# Reading a Nanobody Interface on a RimI-like Acetylase

The target is the ribosomal protein S18 acetylase RimI-like enzyme from Betaproteobacteria, and the binder is a nanobody, a single antibody domain that grips with three loops, CDR1 to CDR3. Every structure and every outcome here comes from computation; no experiment stands behind any of them. Residues are numbered sequentially along each chain.

Target sequence: MSPSVDELLALDVLTLREHTERAGDAFDVYEHRAKLCESLEINEVCSVRRDGKLVAYAMLRPEAEACWFVGAFGTHPLHRTYTVVNELFGEIATLATERGIGELRSHVYRTNRLSIAFHRKLGFRVTRENDKGFEFFITLDELATRPAVRRTIARATSRLE

Starting binder sequence: QVQLAETGGGLVQPGGARTLSCAASESILRFYARGWYRQAPGKPRELVAEITYRGTTTYGDSLKGRFTISRDNAANTVNLQMNNLAPEDTALYYCNARTKTPIFERHYWGQGTQVTVSS

Modelled complex:
Amino acid sequence: MSPSVDELLALDVLTLREHTERAGDAFDVYEHRAKLCESLEINEVCSVRRDGKLVAYAMLRPEAEACWFVGAFGTHPLHRTYTVVNELFGEIATLATERGIGELRSHVYRTNRLSIAFHRKLGFRVTRENDKGFEFFITLDELATRPAVRRTIARATSRLE
Amino acid sequence: QVQLAETGGGLVQPGGARTLSCAASESILRFYARGWYRQAPGKPRELVAEITYRGTTTYGDSLKGRFTISRDNAANTVNLQMNNLAPEDTALYYCNARTKTPIFERHYWGQGTQVTVSS
Repeated sequence: MSPSVDELLALDVLTLREHTERAGDAFDVYEHRAKLCESLEINEVCSVRRDGKLVAYAMLRPEAEACWFVGAFGTHPLHRTYTVVNELFGEIATLATERGIGELRSHVYRTNRLSIAFHRKLGFRVTRENDKGFEFFITLDELATRPAVRRTIARATSRLE
Repeated sequence: QVQLAETGGGLVQPGGARTLSCAASESILRFYARGWYRQAPGKPRELVAEITYRGTTTYGDSLKGRFTISRDNAANTVNLQMNNLAPEDTALYYCNARTKTPIFERHYWGQGTQVTVSS
């Protein structure tokens, strides 16, 4: 079930407002909602719910043939668990099978150490780097060989049979 | 890959006009900007014109007033109207699309179409 723009905004306010306020800035909810509306027009959304509540999501869009770009990957701070993250990967694996996704690309700010560590743990390679951040890349075949991901992808593929 | 197909090149007399057109296999909304670059023999590739997804246009420094970029979102095309052409406009003209995040850009290119201005 695809999340609404308001559900996505509510999650982003929880994650982004906290970080923005710690940095001394105001989070502009109106501008962010407009960006989400635009994003929903061009992205596929994978999501995880707990008791009907959106607790994680990812946005993916095609970039070139079998290569897709991960434009967003967010988890509710109180539900950022191994189980929720693995379920989100299961949803991504299902989408990948349905759309023929073979490769993923993403961009990560240099200051986002958690995301950098996460990408490296999953086996993403850095393909570009500048003073602002990194471009990460992985094939779905490579991702599927990771112990943390292999069982999740196999389950998603079996469900589509 | 993203497929960009240029049409409209060819031989034109000085002072003449030409319209280049570029069709794309992907929705224009997936790209930050679409546009045209050109490369004359022995010179670097340079921006001719671009139009963003919001409709903002940018032109190369010496090209304002002679060249006009426009788009047709329904046809998924971007067009370059070139007027008052001179021999120095002779070049290979490339259709371009680019994606942009706060960190990186990525460019996609067509094969190019030759415009030759000669008497």

How does the starting design sit? CDR3 does most of the work. Its Ile103 and Phe104 pack among target strand residues such as His107, Val108, Tyr109, Gly133 and Phe134, Thr101 packs on Phe69 and His107, and Arg106 forms a salt bridge with Glu135. On the other side, Arg54 in CDR2 pairs with Glu38 on a target helix, and Arg30 in CDR1 packs on Ile42 and Pro62. This design is the first baseline. A mutant predicted to bind better replaces it; otherwise the baseline stays.

## Serine in place of Thr99, leucine in place of Ile103

True or false: serine in place of Thr99 together with leucine in place of Ile103 makes the nanobody a weaker predicted binder.

Result: True, it is predicted to become weaker, and the baseline stays. Both residues are in CDR3. In the baseline, Thr99 only grazes the target's Glu63, while Ile103 packs on His107, Val108, Tyr109, Lys132 and Gly133 and makes a backbone hydrogen bond to Asn130. The mutant has no reliable modelled pose, so there are no new contacts to compare, and neither substitution can be singled out.

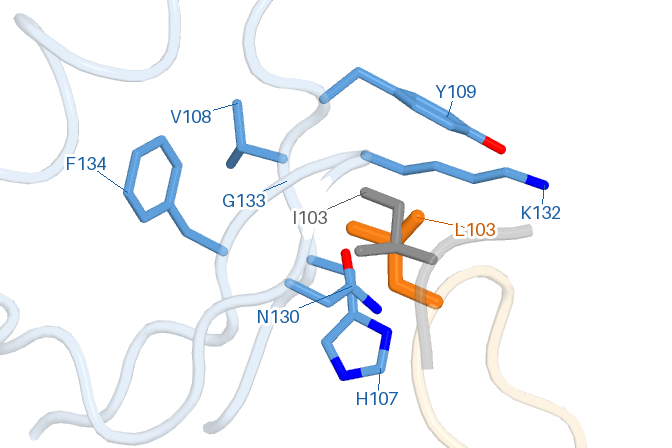
Leucine in place of Ile103, with the old side chain gray, the new one orange and target residues His107, Val108, Tyr109, Asn130, Lys132, Gly133 and Phe134 blue. In every panel, a dashed line is a polar contact in that particular model; the text goes by what most predictions agree on, which may be fewer bonds.

## Tyrosine in place of Ile28

Following tyrosine in place of Ile28, how does the mutant compare with the baseline in its predicted binding to the target?

Result: It is predicted to bind better, and it becomes the new baseline. Ile28, in CDR1, has no steady contact with the target. Tyr28 packs on the target's Glu63, Ala64 and Glu65, at the cost of Arg30's packing on Pro62. The likely reason is size: the larger aromatic side chain covers target surface that isoleucine leaves untouched.

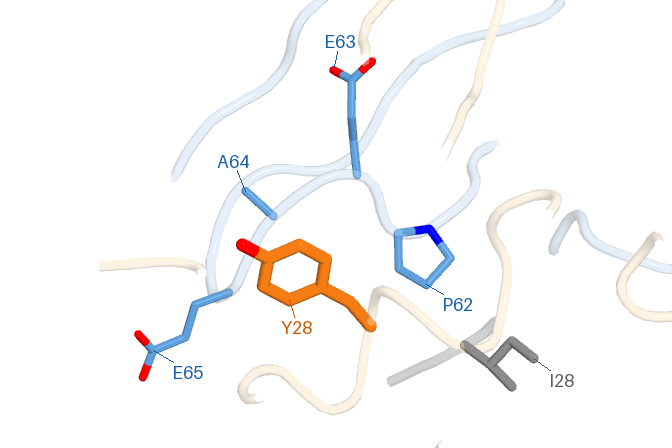
Tyrosine in place of Ile28, the old binder laid onto the new pose, with target residues Pro62, Glu63, Ala64 and Glu65.

## Aspartate in place of Tyr32, asparagine in place of Arg54

Is predicted binding lost with aspartate in place of Tyr32 and asparagine in place of Arg54?

Result: Yes, predicted binding declines sharply, and the baseline stays. In the baseline, the side chain of Tyr32 in CDR1 hydrogen-bonds to the backbone of the target's Glu63, and Arg54 in CDR2 packs on Glu41 and forms a salt bridge with it. The mutant's pose is too uncertain to read. Charge offers a plausible reason, since the pair adds a negative side chain and removes a positive one near target glutamates, but the two effects cannot be separated.

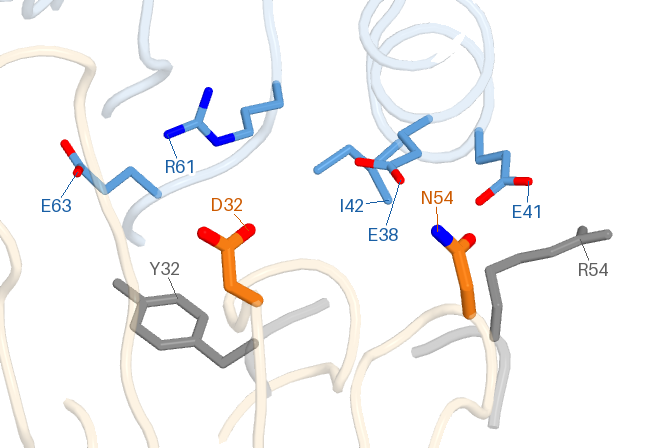
Aspartate in place of Tyr32 and asparagine in place of Arg54, the mutant laid onto the earlier design's pose, with target residues Glu38, Glu41, Ile42, Arg61 and Glu63.

## Arginine in place of Tyr53

In a hypothetical where the baseline acquires arginine in place of Tyr53, which direction would predicted binding move?

Result: Upward, most likely, and the mutant becomes the new baseline. Tyr53, in CDR2, makes only slight contact with the target's Glu41 and Ile42. Arg53 packs on Ile42 and forms a salt bridge with Glu41. Elsewhere, Val2 now packs on Ala64, and the Tyr28 side chain hydrogen-bonds to the backbone of Glu63. Opposite charges probably explain much of the gain, because this helix presents glutamates.

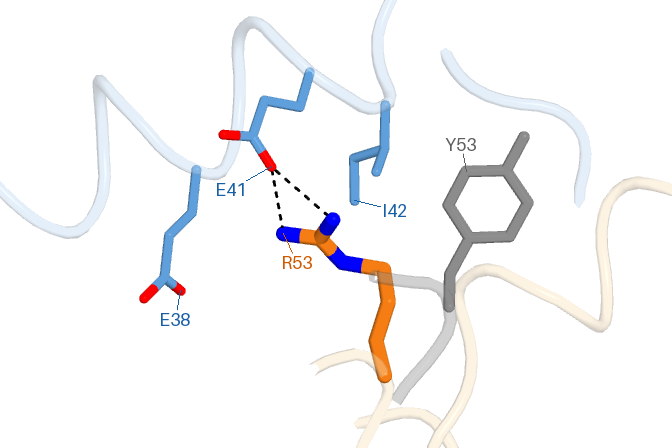
Arginine in place of Tyr53, with target residues Glu38, Glu41 and Ile42.

## Phenylalanine in place of Tyr32, leucine in place of Ile103

Suppose someone swaps in phenylalanine for Tyr32 and leucine for Ile103. Would that be an upgrade for predicted binding?

Result: Yes, a predicted upgrade, and both substitutions carry forward. Phe32 gives up tyrosine's hydrogen bond to the backbone of the target's Glu63 and packs on that residue instead. Leu103 keeps every listed contact of Ile103, including the backbone hydrogen bond to Asn130. Thr99 gains packing on Glu63, while Tyr28 loses its hydrogen bond to the Glu63 backbone and Pro102 loses its backbone hydrogen bond to Lys132. This mixed balance does not explain the gain, and the credit stays with the pair.

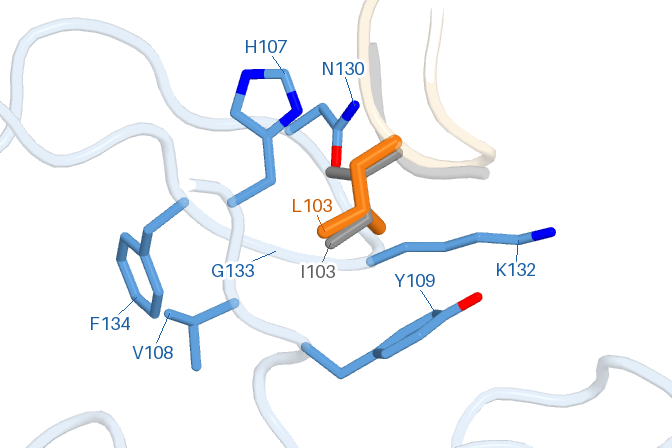
Leucine in place of Ile103, with target residues His107, Val108, Tyr109, Asn130, Lys132, Gly133 and Phe134.

## Aspartate in place of Phe104

Does aspartate in place of Phe104 render the nanobody less effective, by prediction, at binding the target?

Result: Yes, far less effective by prediction, and the baseline stays. Phe104, in CDR3, packs on seven target residues: His107, Arg128, Glu129, Asn130, Gly133, Phe134 and Glu135. With aspartate, no dependable pose emerges. The likely reason is that a small, charged side chain cannot replace the broad hydrophobic surface of phenylalanine.

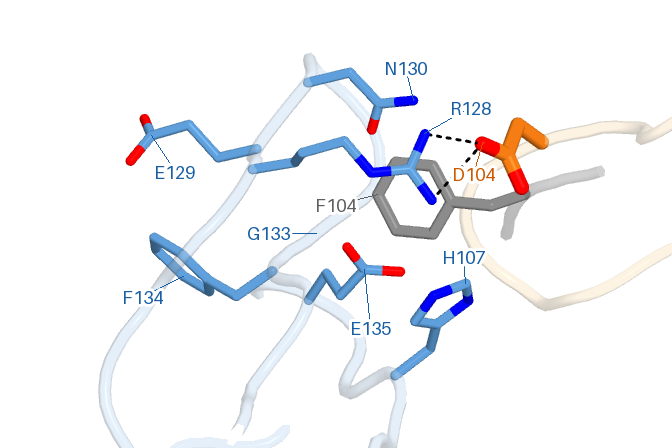
Aspartate in place of Phe104, with target residues His107, Arg128, Glu129, Asn130, Gly133, Phe134 and Glu135.

## Threonine in place of Phe104

True or false: threonine in place of Phe104 makes the nanobody a weaker predicted binder.

Result: True, much weaker by prediction, and the baseline stays. The same broad packing is at stake, and again the model settles on no trustworthy pose. Threonine carries no charge, so a misplaced charge cannot be the whole story at this position. Lost size and aromatic surface would account for both mutants.

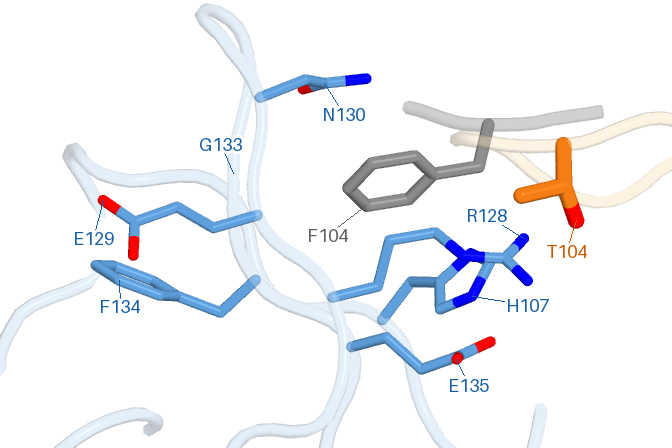
Threonine in place of Phe104, with target residues His107, Arg128, Glu129, Asn130, Gly133, Phe134 and Glu135.

## Serine in place of Thr101

Following serine in place of Thr101, how does the mutant compare with the baseline in its predicted binding?

Result: It is predicted to bind worse, and the baseline stays. Thr101, in CDR3, packs on the target's Phe69 and His107 and hydrogen-bonds to His107. Ser101 keeps both interactions with His107 but loses the packing on Phe69. Serine lacks threonine's methyl group, and that small loss of hydrophobic surface probably matters beside a phenylalanine.

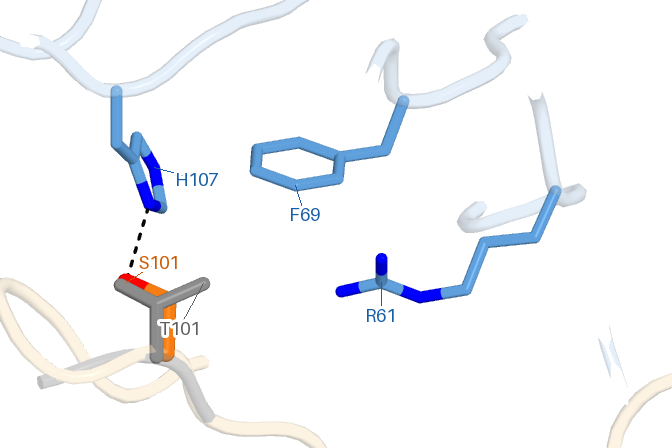
Serine in place of Thr101, with target residues Arg61, Phe69 and His107.

## Glutamine in place of Arg53, serine in place of Arg106

Is predicted binding lost with glutamine in place of Arg53 and serine in place of Arg106?

Result: Yes, predicted binding falls by a large margin, and the baseline stays. Gln53 has no steady contact, where Arg53 packs on Glu41 and Ile42 and forms a salt bridge with Glu41. In CDR3, Arg106 sits close to the like-charged Arg105 and Arg128 of the target but pairs with Glu135; Ser106 has only a hydrogen bond to Arg128. Arg54 also loses its salt bridge with Glu41, and Tyr28 and Phe32 lose packing. Removing two positive charges that face target glutamates is a reasonable explanation, though the share of each is unknown.

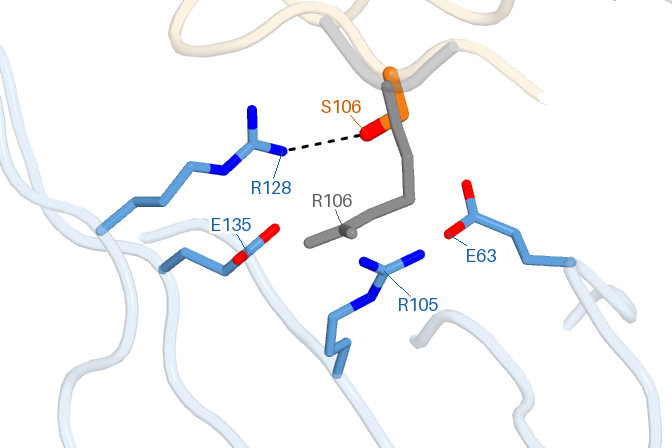
Serine in place of Arg106, with target residues Glu63, Arg105, Arg128 and Glu135.

## Valine in place of Thr99, serine in place of Lys100

In a hypothetical where the baseline acquires valine in place of Thr99 and serine in place of Lys100, which direction would predicted binding move?

Result: Upward, most likely, and both substitutions carry forward. Directly, the CDR3 contacts shrink: Thr99 packs on the target's Glu63, whereas Val99 only brushes Arg61, and Lys100's slight touch on Arg61 disappears with Ser100. At the binder's first residue, Gln1 now packs on Ala64 and Glu65, and its side chain hydrogen-bonds to the Glu65 backbone. Tyr28 and Phe32 lose their packing on Glu63, and Tyr28 its packing on Ala64. Taking a positive lysine away from Arg61 may help, but the pair was not separated.

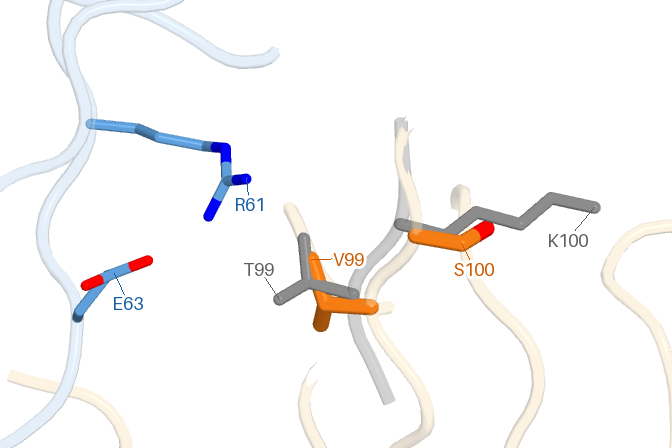
Valine in place of Thr99 and serine in place of Lys100, with target residues Arg61 and Glu63.

## Isoleucine in place of Tyr28

Suppose someone swaps isoleucine in for Tyr28. Would that be an upgrade for predicted binding?

Result: No, a predicted downgrade, and the baseline stays. Tyr28 now packs on the target's Ile42, Arg61 and Pro62, and its side chain hydrogen-bonds to Arg61 and to the Pro62 backbone. Ile28 keeps only the packing on Pro62. Salt bridges from Arg53 to Glu41 and from Arg54 to Glu38 appear, but Gln1 loses contacts with Ala64 and Glu65. Isoleucine has no polar group to replace tyrosine's hydrogen bonds, which probably contributes.

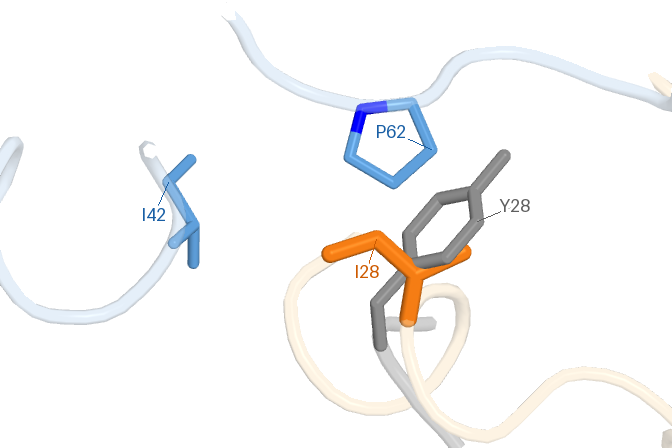
Isoleucine in place of Tyr28, the old binder laid onto the new pose, with target residues Ile42 and Pro62.

## Asparagine in place of Tyr28, lysine in place of Arg30

Does adding asparagine in place of Tyr28 and lysine in place of Arg30 render the nanobody less effective, by prediction, at binding the target?

Result: Yes, less effective by prediction, and the baseline stays. Asn28 packs only on the target's Pro62, and Lys30 finds no steady contact where Arg30 forms a salt bridge with Glu41. Phe32 regains packing on Glu63, and Val2 on Ala64, without rescuing the prediction. Asparagine's smaller, non-aromatic side chain probably covers too little surface, but the lysine may share the blame.

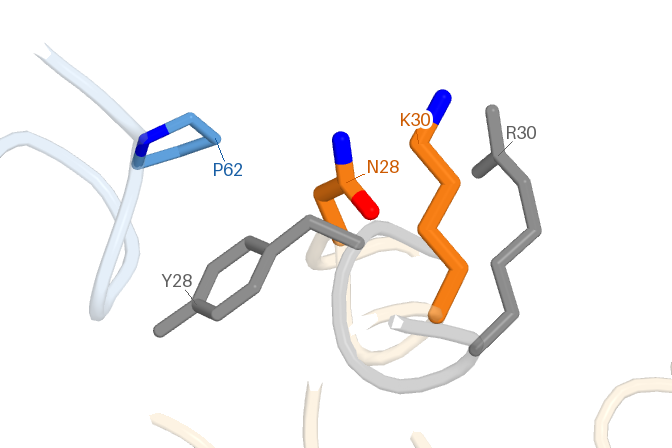
Asparagine in place of Tyr28 and lysine in place of Arg30, the old binder laid onto the new pose, with target residue Pro62.

## Proline in place of Glu105

True or false: proline in place of Glu105 makes the nanobody a weaker predicted binder.

Result: True, much weaker by prediction, and the baseline stays. Glu105, in CDR3, meets the target through a backbone hydrogen bond to Arg128, and Pro105 keeps it. The only listed loss is distant, Tyr28's hydrogen bond to Arg61. These contacts do not explain so large a drop.

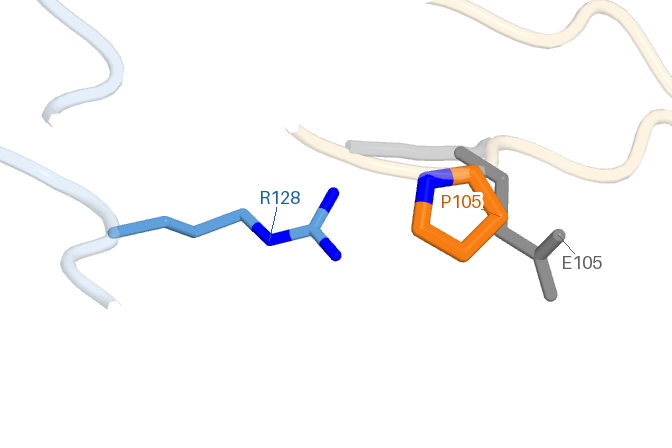
Proline in place of Glu105, with target residue Arg128.

## Isoleucine in place of Phe32, glutamate in place of Leu103

Following isoleucine in place of Phe32 and glutamate in place of Leu103, how does the mutant compare with the baseline in its predicted binding?

Result: It is predicted to bind far worse, and the baseline stays. Phe32 makes only light contact with the target's Ile42 here, whereas Leu103 packs on His107, Val108, Tyr109, Lys132 and Gly133. No reliable pose is modelled for the mutant. A charged glutamate probably suits this largely hydrophobic packing poorly, though the paired design leaves isoleucine's part open.

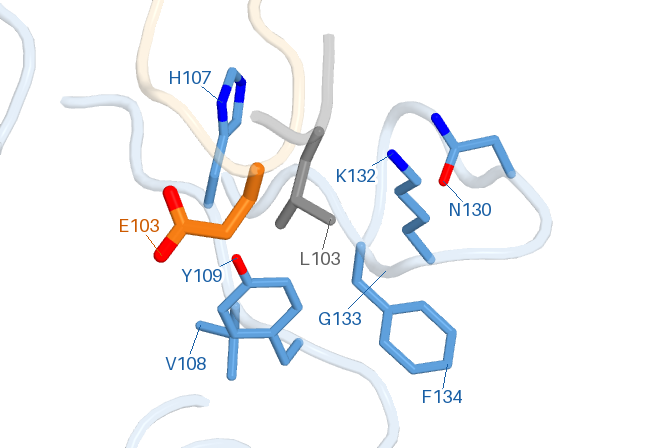
Glutamate in place of Leu103, with target residues His107, Val108, Tyr109, Asn130, Lys132, Gly133 and Phe134.

## Alanine in place of Phe31

Is predicted binding lost with alanine in place of Phe31?

Result: Yes, predicted binding declines, and the baseline stays. Phe31, in CDR1, packs on Glu38, Glu41 and Ile42 of the target helix; Ala31 reaches only Ile42. Tyr28 gains packing on Glu63 and a side-chain hydrogen bond to its backbone, but Gln1 loses its contacts with Ala64 and Glu65. The likely reason is size, as alanine is too small to cover the helix.

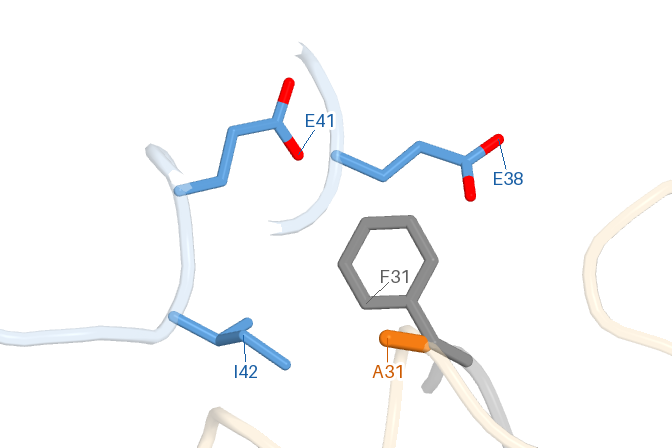
Alanine in place of Phe31, with target residues Glu38, Glu41 and Ile42.

## The best design

The overall best is the baseline that carries Tyr28, Phe32, Arg53, Val99, Ser100 and Leu103. It is predicted to bind far better than the starting design.

Final binder sequence: QVQLAETGGGLVQPGGARTLSCAASESYLRFFARGWYRQAPGKPRELVAEITRRGTTTYGDSLKGRFTISRDNAANTVNLQMNNLAPEDTALYYCNARVSTPLFERHYWGQGTQVTVSS

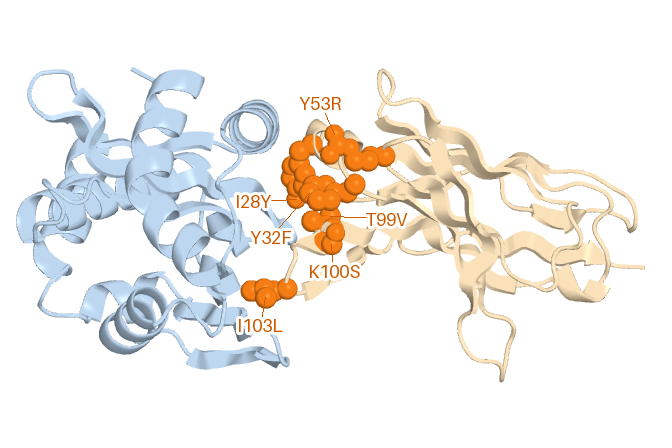
The whole final complex, with the target pale blue, the binder pale orange and the side chains that differ from the start shown as orange spheres.

## What this target wants from a binder

What do the predictions favor? First, a hydrophobic anchor in CDR3. Position 104 wants a phenylalanine, since both smaller replacements fail badly. Position 103 suits leucine, which keeps isoleucine's contacts; glutamate there appears only in a failing pair. Threonine at 101 is favored over serine, and proline at 105 is best avoided, though the contacts do not say why.

Second, CDR1 should offer broad aromatic side chains. Tyrosine at 28 outperforms isoleucine in two different backgrounds, and phenylalanine at 31 outperforms alanine.

Third, the target helix bearing Glu38 and Glu41 favors positive charge. Arginine at 53 is the clearest case, gaining on its own. Arginines at 30, 54 and 106 make sensible salt bridges, but their replacements were tried only in pairs, so their separate worth is uncertain. The same doubt covers phenylalanine at 32, valine at 99 and serine at 100, which arrive in favorable pairs.

The predictions advise against shrinking the aromatic contacts, placing acidic groups in the hydrophobic CDR3 patch, or giving up the arginine that faces the glutamate-bearing helix.